Target, a YwbE family protein: MSLEARAGTEPKRSGTEAEAIGSRRSMDGKNRKDIKPGMKVEIILKRDQKTGKLTEGVVKEILTNSSFHPHGIKVRLADGQVGRVARIVG

Starting nanobody, numbered sequentially along the chain: QVQLQESGGGLVQAGGSLRLSCAASGRTSNIEYMGWFRQAPGKEREFVAAISVSSGFTKYVDSVKGRFTISRDNSKNTVYLEMNSLKPEDTAVYYCGADVEIYDPSGEGYDTMYWGQGTQVTVSS

The two are predicted to dock like this:
């Protein structure tokens, strides 16, 4: 009785629905929920925005406070460099 | 803080056109990007278009390319979304968003998005 009631009454997670957006979108670095400290990413530094040159590193800090950024979530890498995520590597 | 006010939504027949406006007020000097998102009933909010304040560079979701145009009026801190060849699937609440740098002109500080209240666009068949 209680197990069936729990299973049938658990609220749907809105965060789970956002995370279920296609894998390509979750790898493009535009959604804050997909990025956590310690993850390996490729970012575009401000000075590289015209060329699109990618800089690889490990996320130390997430600098975008909102859930989405159309040009990529801003992060600080472990080496101190700052830029917007273009791709999540791992 | 930044305030955003959308206008220009309404009811239009399929194939028709609308022009949305979003006026920014408050501390607008730190806005890096402005853009549009939309949310249809029962669906997740999706990115539509954005424009860089400093460079004018634009981005669009594929489903609106060739039909929608984002533009900006620097003198009024206002962005526009010209929507042509509208389809019923474009029906949604359209939200204006602004990306603001917080306390660091170098661009190495925090940013955040501010949002408007939304304007309804309904496209009838």
């Amino acid at each position: 009785m209680s197990l069936e009631a729990r299973a049938g009454t658990e609220p749907k997670r809105s965060g789970t629905e956002a995370e279920a957006i296609g894998s390509r979108r979750s790898m493009d670095g535009k959604n804050r929920k997909d990025i956590k400290p310690g993850m390996k990413v490729e970012i575009i530094l401000k000075r590289d925005q015209k060329t699109g040159k990618l800089t690889e590193g490990v996320v130390k800090e997430i600098l975008t406070n909102s859930s989405f950024h159309p040009h990529g979530i801003k992060v600080r890498l472990a080496d101190g460099q700052v830029g917007r995520v273009a791709r999540i590597v791992g | 803080q930044v305030q955003l006010q959308e206008s220009g939504g309404g009811l239009v027949q399929a194939g028709g056109s609308l022009r949305l406006s979003c006026a920014a007020s408050g501390r607008t000097s730190n806005i890096e990007y402005m853009g549009w998102f939309r949310q249809a009933p029962g669906k997740e909010r999706e990115f539509v278009a954005a424009i860089s304040v400093s460079s004018g560079f634009t981005k669009y979701v594929d489903s609106v390319k060739g039909r929608f145009t984002i533009s900006r009026d620097n003198s009024k801190n206002t962005v526009y979304l010209e929507m042509n060849s509208l389809k019923p699937e474009d029906t949604a609440v359209y939200y204006c968003g602004a990306d603001v740098e917080i306390y660091d002109p170098s661009g190495e500080g925090y940013d955040t998005m501010y949002w408007g209240q939304g304007t309804q666009v309904t496209v009838s068949s």

All structures here are computed, and every verdict on whether a mutation raises, lowers or preserves binding is calculated rather than measured.

## Step 1

By your best estimate, does G109P + D111S strengthen, weaken or preserve binding relative to the starting design, our first template?

Prediction: It weakens binding, by this estimate. Both positions lie in the binder's CDR3. In the template, the Gly109 backbone hydrogen-bonds to target Lys74. Asp111 pairs backbone to backbone with target Leu63 and Asn65, hydrogen-bonds to and rests against Thr64, and forms a salt bridge with Arg84. Proline restricts the backbone and serine removes a charge, so either could be responsible. The variant cannot be placed reliably on the target.

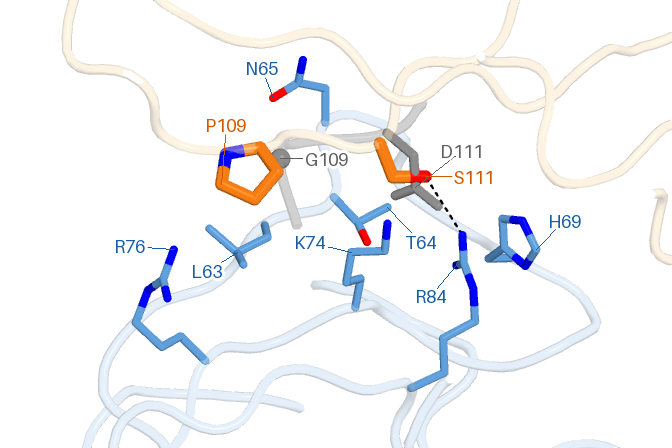
G109P + D111S near target Leu63, Thr64, Lys74 and Arg84, with old side chains in gray, new ones in orange and target residues in blue. In every panel, a dashed line is a polar contact in that particular model; the description keeps to bonds found in a majority of the models.

## Step 2

Compared with the template, does D111Q improve binding?

Prediction: No, binding declines. Glutamine can still form hydrogen bonds, but it is longer than aspartate and has no charge to pair with target Arg84. Losing that salt bridge is a plausible cause, though the modelled complex is too uncertain to confirm it.

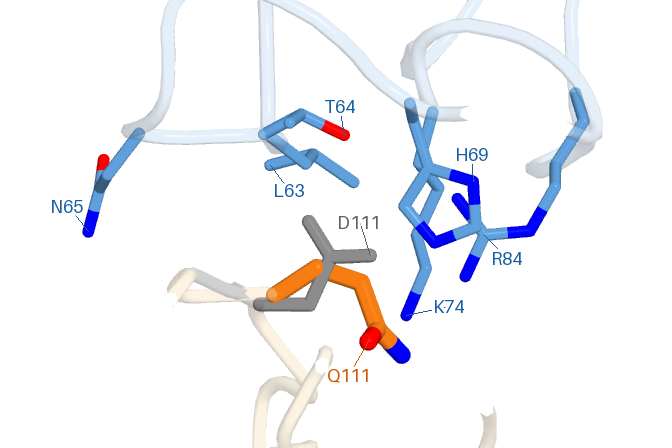
D111Q laid onto the template's pose, near target Thr64, Asn65 and Arg84.

## Step 3

A colleague thinks the S55N variant binds more poorly than the template. Is that true?

Prediction: No, it binds more strongly. Neither serine nor asparagine at this CDR2 position keeps a steady contact with the target. The binder shifts, however, and its Glu101 adds a salt bridge with target Arg84 to the one with Lys74. The benefit may therefore be indirect. S55N enters the template.

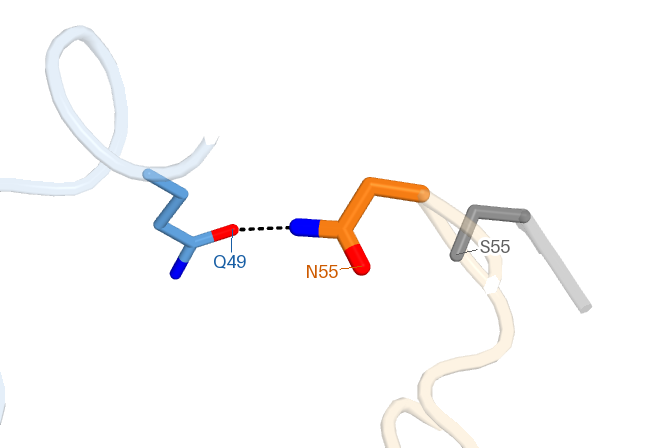
S55N with target Gln49.

## Step 4

Would you categorise Y33H + I51D as affinity-enhancing, affinity-reducing or affinity-neutral?

Prediction: Affinity-reducing. Binder Tyr33, in CDR1, lies against target His71, while Ile51 in CDR2 has no lasting target contact. Position 51 usually points into a nanobody's core, where a charge could disturb the fold. With two mutations and no dependable complex, the cause stays open.

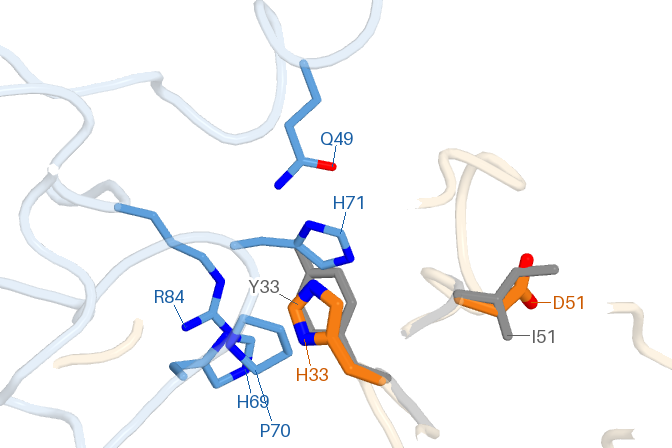
Y33H + I51D laid onto the template's pose, near target His69, Pro70 and His71.

## Step 5

Is binding impaired by D111E?

Prediction: Yes, it is impaired. Glutamate keeps the negative charge but carries it one carbon farther out, and no convincing binding arrangement emerges. In this template, charge alone seems insufficient: aspartate's shorter reach may better suit target Thr64 and Arg84.

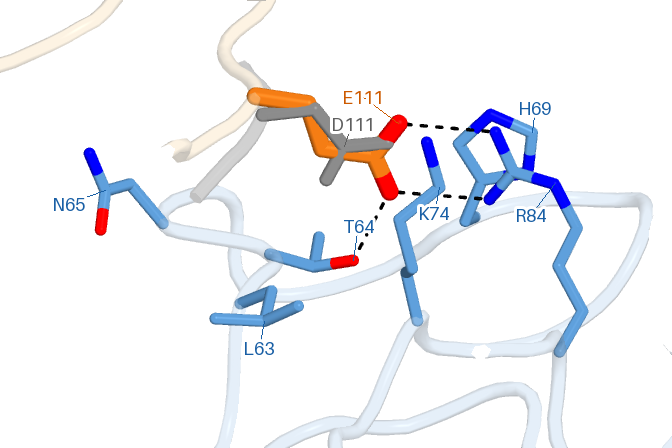
D111E near target Leu63, Thr64, Asn65 and Arg84.

## Step 6

What would you estimate for Y33T + Y110M + T112D: stronger, weaker or preserved binding?

Prediction: Weaker, by this estimate. In the template, binder Tyr33 touches target His71, Tyr110 hydrogen-bonds to Glu61 and leans on Leu63, and Thr112 grazes Asn65. The variant loses two aromatic rings and gains a charge beside its own Asp111. Its position on the target is uncertain, and no single mutation can be blamed.

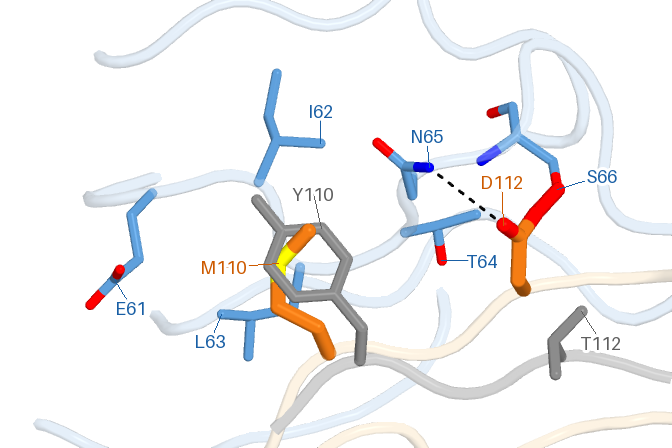
Y110M and T112D beside target residues Glu61 through Ser66.

## Step 7

Does the Y33W + D111A version bind better than the template?

Prediction: No, binding declines sharply. Tryptophan brings a bulkier ring to the position facing target His71. Alanine can supply neither aspartate's salt bridge with target Arg84 nor a side-chain hydrogen bond to Thr64. Both could contribute, but there is no trustworthy structure to inspect.

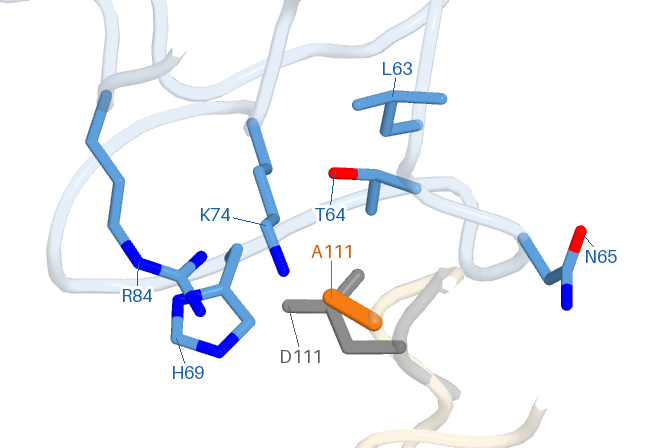
D111A near target Thr64, Asn65 and Arg84.

## Step 8

Is my colleague right that I51Q + D111L binds more poorly than the template?

Prediction: Yes, and by a wide margin. Leucine resembles aspartate in shape but offers only hydrocarbon to target Thr64 and Arg84. Glutamine makes binder position 51, which had no steady target contact, polar. The variant finds no reliable fit, and the two effects cannot be separated.

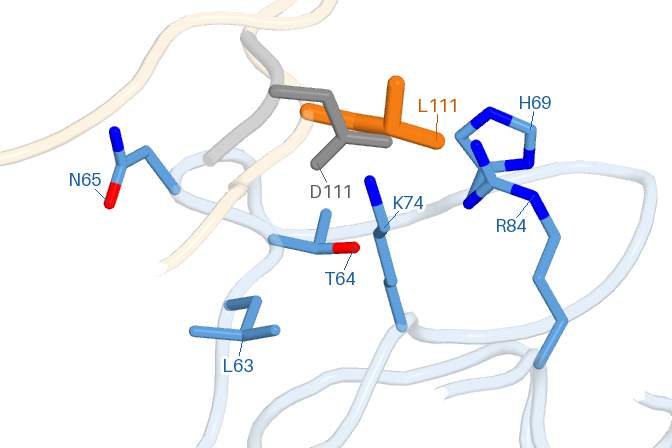
D111L laid onto the template's pose, near target Thr64, Asn65 and Arg84.

## Step 9

Is F57S + E101D + M113E affinity-enhancing, affinity-reducing or affinity-neutral?

Prediction: Strongly affinity-reducing. In the template's CDR3, Glu101 bridges to target Lys74 and Arg84, and Met113 sits against Ser66. Phe57, in CDR2, has no stable target partner. A shorter acid at 101 might fall short of those basic residues, and a charge at 113 might be costly to bury. Without a credible complex, both ideas remain conjecture.

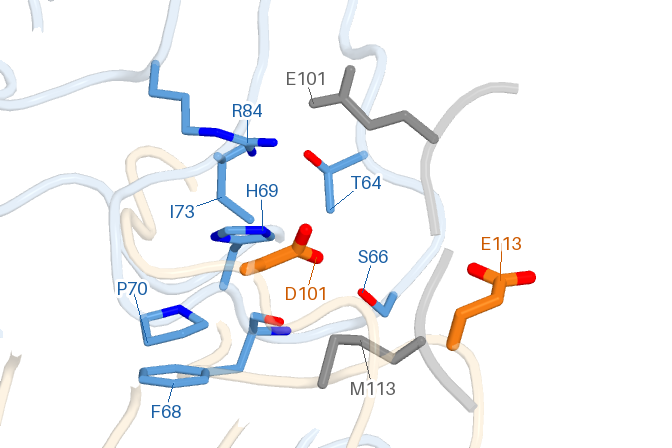
M113E and E101D laid onto the template's pose, near target Ser66, Phe68 and Arg84.

## Step 10

Does S54A + D111S impair binding?

Prediction: Yes, severely. Binder Ser54, in CDR2, makes no consistent contact with the target, whereas serine at 111 again removes the charge facing target Arg84. That makes D111S the likelier cause, although it is not tested alone and the variant's placement is unresolved.

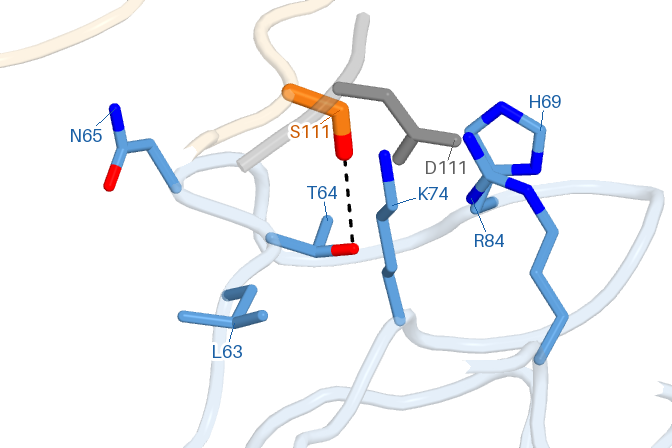
D111S near target Leu63, Thr64, Asn65 and Arg84.

## Step 11

In your estimation, does E108Y strengthen, weaken or preserve binding?

Prediction: It weakens binding. Binder Glu108, in CDR3, holds target Arg76 through a backbone hydrogen bond and a salt bridge, and also touches Val82. Tyrosine merely lies against Arg76. The binder shifts, gaining a contact from its Tyr110 to target Asn65 but losing the bonds from Glu101 to target Arg84 and from Gly107 to target Lys74. A bulky ring seems to unsettle this part of the loop.

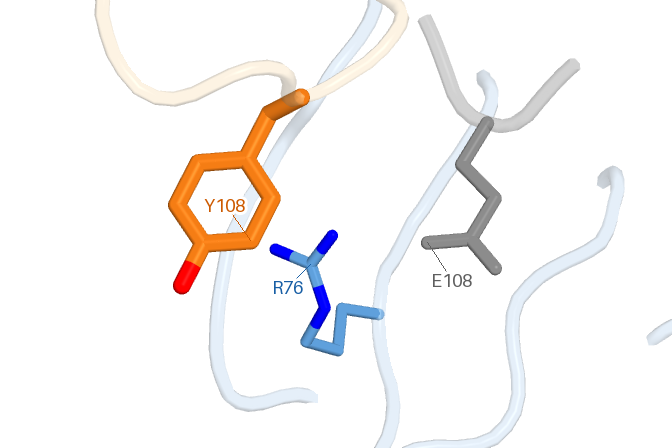
E108Y with target Arg76, the old binder laid onto the new pose.

## Step 12

Against the template, does Y33H + F57V + E108D improve binding?

Prediction: No, binding declines. Aspartate keeps the charge at 108 but may be too short to span target Arg76 and Val82. The binder also gets a smaller ring opposite target His71 and a smaller side chain at 57. The complex is too poorly defined to apportion the loss.

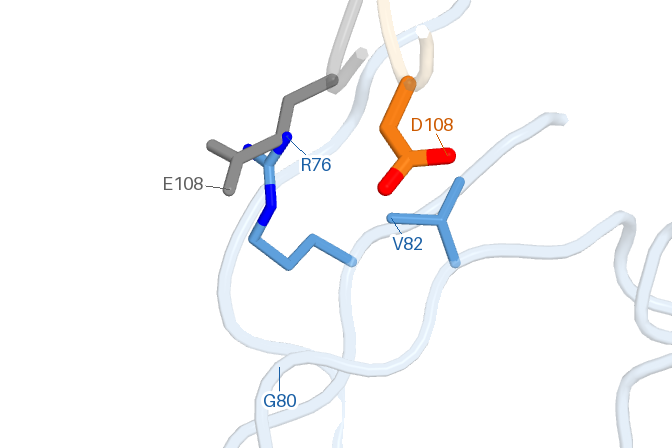
E108D near target Arg76, Gly80 and Val82.

## Step 13

My colleague expects E32S + F57W + T112P to bind more poorly than the template. Do you agree?

Prediction: Yes, your colleague is right. Binder Glu32, in CDR1, only brushes target Arg84, Thr112 only brushes Asn65, and Phe57 has no steady contact. These slight contacts do not explain the result, and the variant has no well-defined pose. Proline might distort the backbone next to binder Asp111.

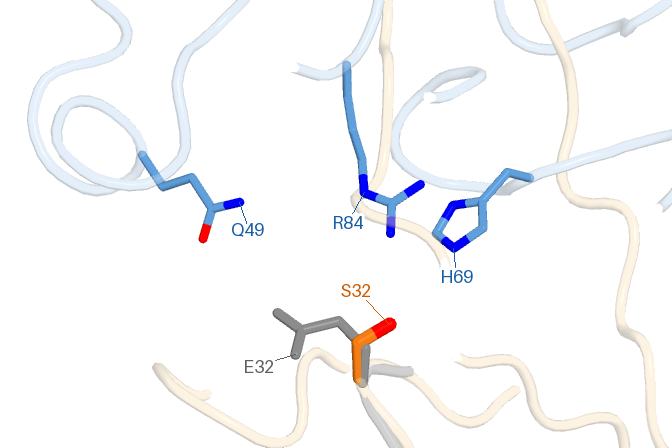
E32S laid onto the template's pose, near target Gln49, His69 and Arg84.

## Step 14

How would you categorise Y33T + F57L + D99Y: affinity-enhancing, affinity-reducing or affinity-neutral?

Prediction: Strongly affinity-enhancing. In CDR3, Asp99 had touched and hydrogen-bonded to target His69 and formed a salt bridge with Arg84. Tyr99 instead spreads across target Phe68, His69 and Pro70 and hydrogen-bonds to the Phe68 backbone. Binder Thr33 meets target His69, where Tyr33 met His71, and Leu57 now presses on His71 and makes a backbone hydrogen bond to it. The pose shifts, costing binder Gly107 its bond to target Lys74.

This ring-rich target loop plausibly rewards broad packing, and the smaller Thr33 may make room for Tyr99. No mutation earns the credit alone, and Y33T was also part of the losing set in step 6. All three enter the template.

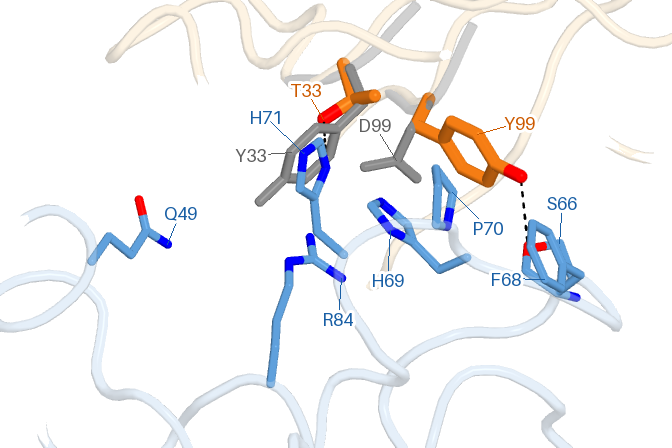
D99Y and Y33T near target Phe68, His69, Pro70 and His71.

## Step 15

Is binding impaired by E108Q + Y110M?

Prediction: Not at all; it is enhanced. Gln108 gives up glutamate's salt bridge with target Arg76 but restores the backbone hydrogen bond to it and the contact with Val82. Met110 loses tyrosine's hydrogen bond to target Glu61 but lies along both Leu63 and Asn65. Target Lys74 regains its bond with binder Gly107 and adds a salt bridge with Asp111, while binder Glu101 lets go of target Arg84.

Flexible side chains may let CDR3 seat better, suggesting that size and shape matter more than charge at 108. Both mutations enter the template, with the credit shared.

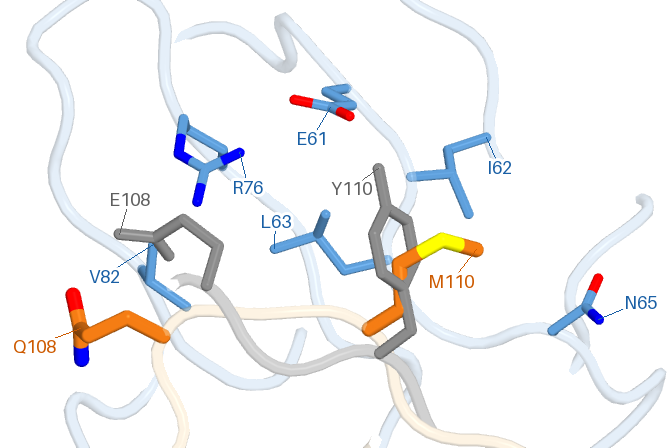
E108Q + Y110M near target Glu61, Leu63, Asn65, Arg76 and Val82.

## Step 16

What is your best estimate for A50S + P105L + D111N: does it strengthen, weaken or preserve binding?

Prediction: It weakens binding, by this estimate. Ser50, in CDR2, keeps alanine's contact with target Pro70 and adds a hydrogen bond to His71. Leu105, in CDR3, loses proline's faint touch on target Lys46. Asn111 retains the backbone pairing but drops the hydrogen bond to target Thr64 and the salt bridges with Lys74 and Arg84.

Binder Met110 and Thr112 gain contacts with target Thr64 and Asn65, respectively, but binder Gly107 releases Lys74, and Gln108 loses its Arg76 bond and Val82 contact. The missing charge is the likeliest cause, though it is not isolated.

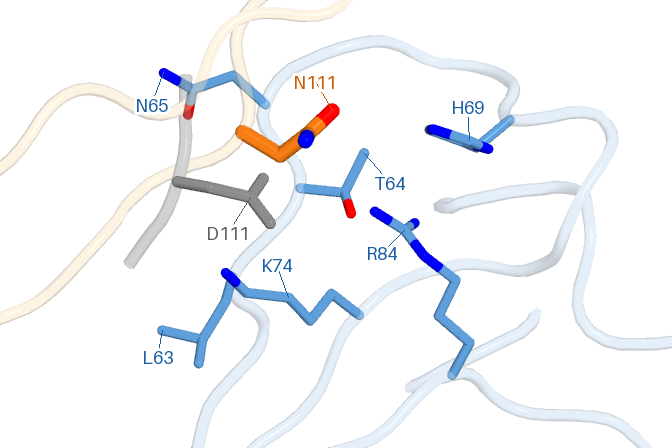
D111N near target Thr64, Lys74 and Arg84.

## Step 17

Compared with the template, does S52G + D111E improve binding?

Prediction: No, binding is about on a par, so the template stays. Gly52 in CDR2, like serine, just skims target His71. Glu111 keeps aspartate's backbone pairing, Thr64 contacts and Arg84 salt bridge, but not the bridge to Lys74. Binder Glu32 trades target His69 for Lys74, Leu57 moves from target His71 to Gln49, Asn55 gains a backbone bond to target Lys50, and Gly107 loses its bond to Lys74.

These exchanges may roughly cancel. The contrast with step 5 suggests that tolerance for glutamate depends on the rest of the binder.

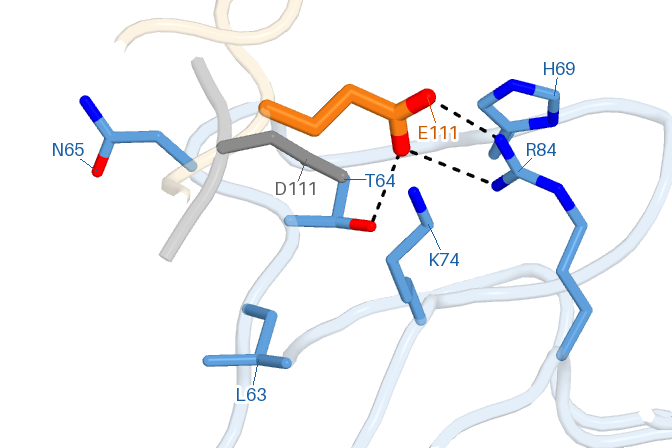
D111E near target Thr64, Asn65, Lys74 and Arg84.

## What the target wants

The best design comes from step 15. It carries Y33T + S55N + F57L + D99Y + E108Q + Y110M and is predicted, in a confidently modelled complex, to bind far better than the start.

Its sequence: QVQLQESGGGLVQAGGSLRLSCAASGRTSNIETMGWFRQAPGKEREFVAAISVSNGLTKYVDSVKGRFTISRDNSKNTVYLEMNSLKPEDTAVYYCGAYVEIYDPSGQGMDTMYWGQGTQVTVSS

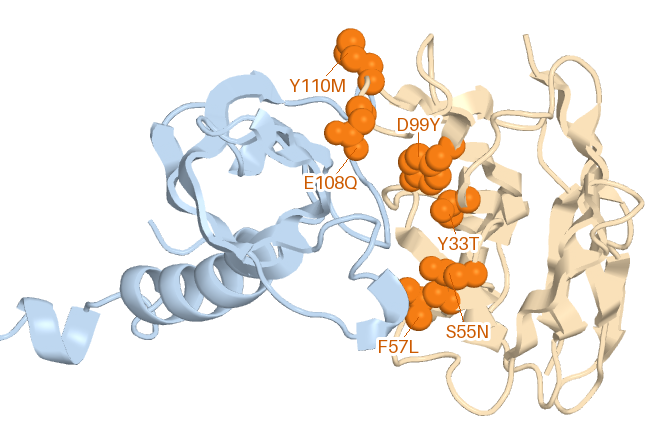
The final complex, with the target in pale blue, the binder in pale orange and the side chains that differ from the start as orange spheres.

The predictions favor a CDR3 anchored by Asp111, whose backbone pairs with target Leu63 and Asn65 and whose short acidic side chain sits by Thr64, Lys74 and Arg84. Binder Glu32 and Glu101 add salt bridges to the same basic patch. Nearby, the favored loop has flexible, uncharged Gln108 and Met110, against target Val82 and Leu63 respectively, and glycines at 107 and 109 whose backbones bond to Lys74.

Over target Phe68 to His71, the predictions favor broad packing: aromatic Tyr99 together with small Thr33 and aliphatic Leu57. The binder's unchanged framework residues Phe37 and Phe47 cover target Phe68, Ala50 meets Pro70, and polar Asn55 reaches Gln49.

The clearest thing to avoid is an uncharged residue at 111, since every variant with one has weaker predicted binding. Glutamate there is tolerated in only one setting. The predictions also disfavor tyrosine at 108 and, less certainly because they appear only in combinations, polar residues at 51 and proline at 109 or 112.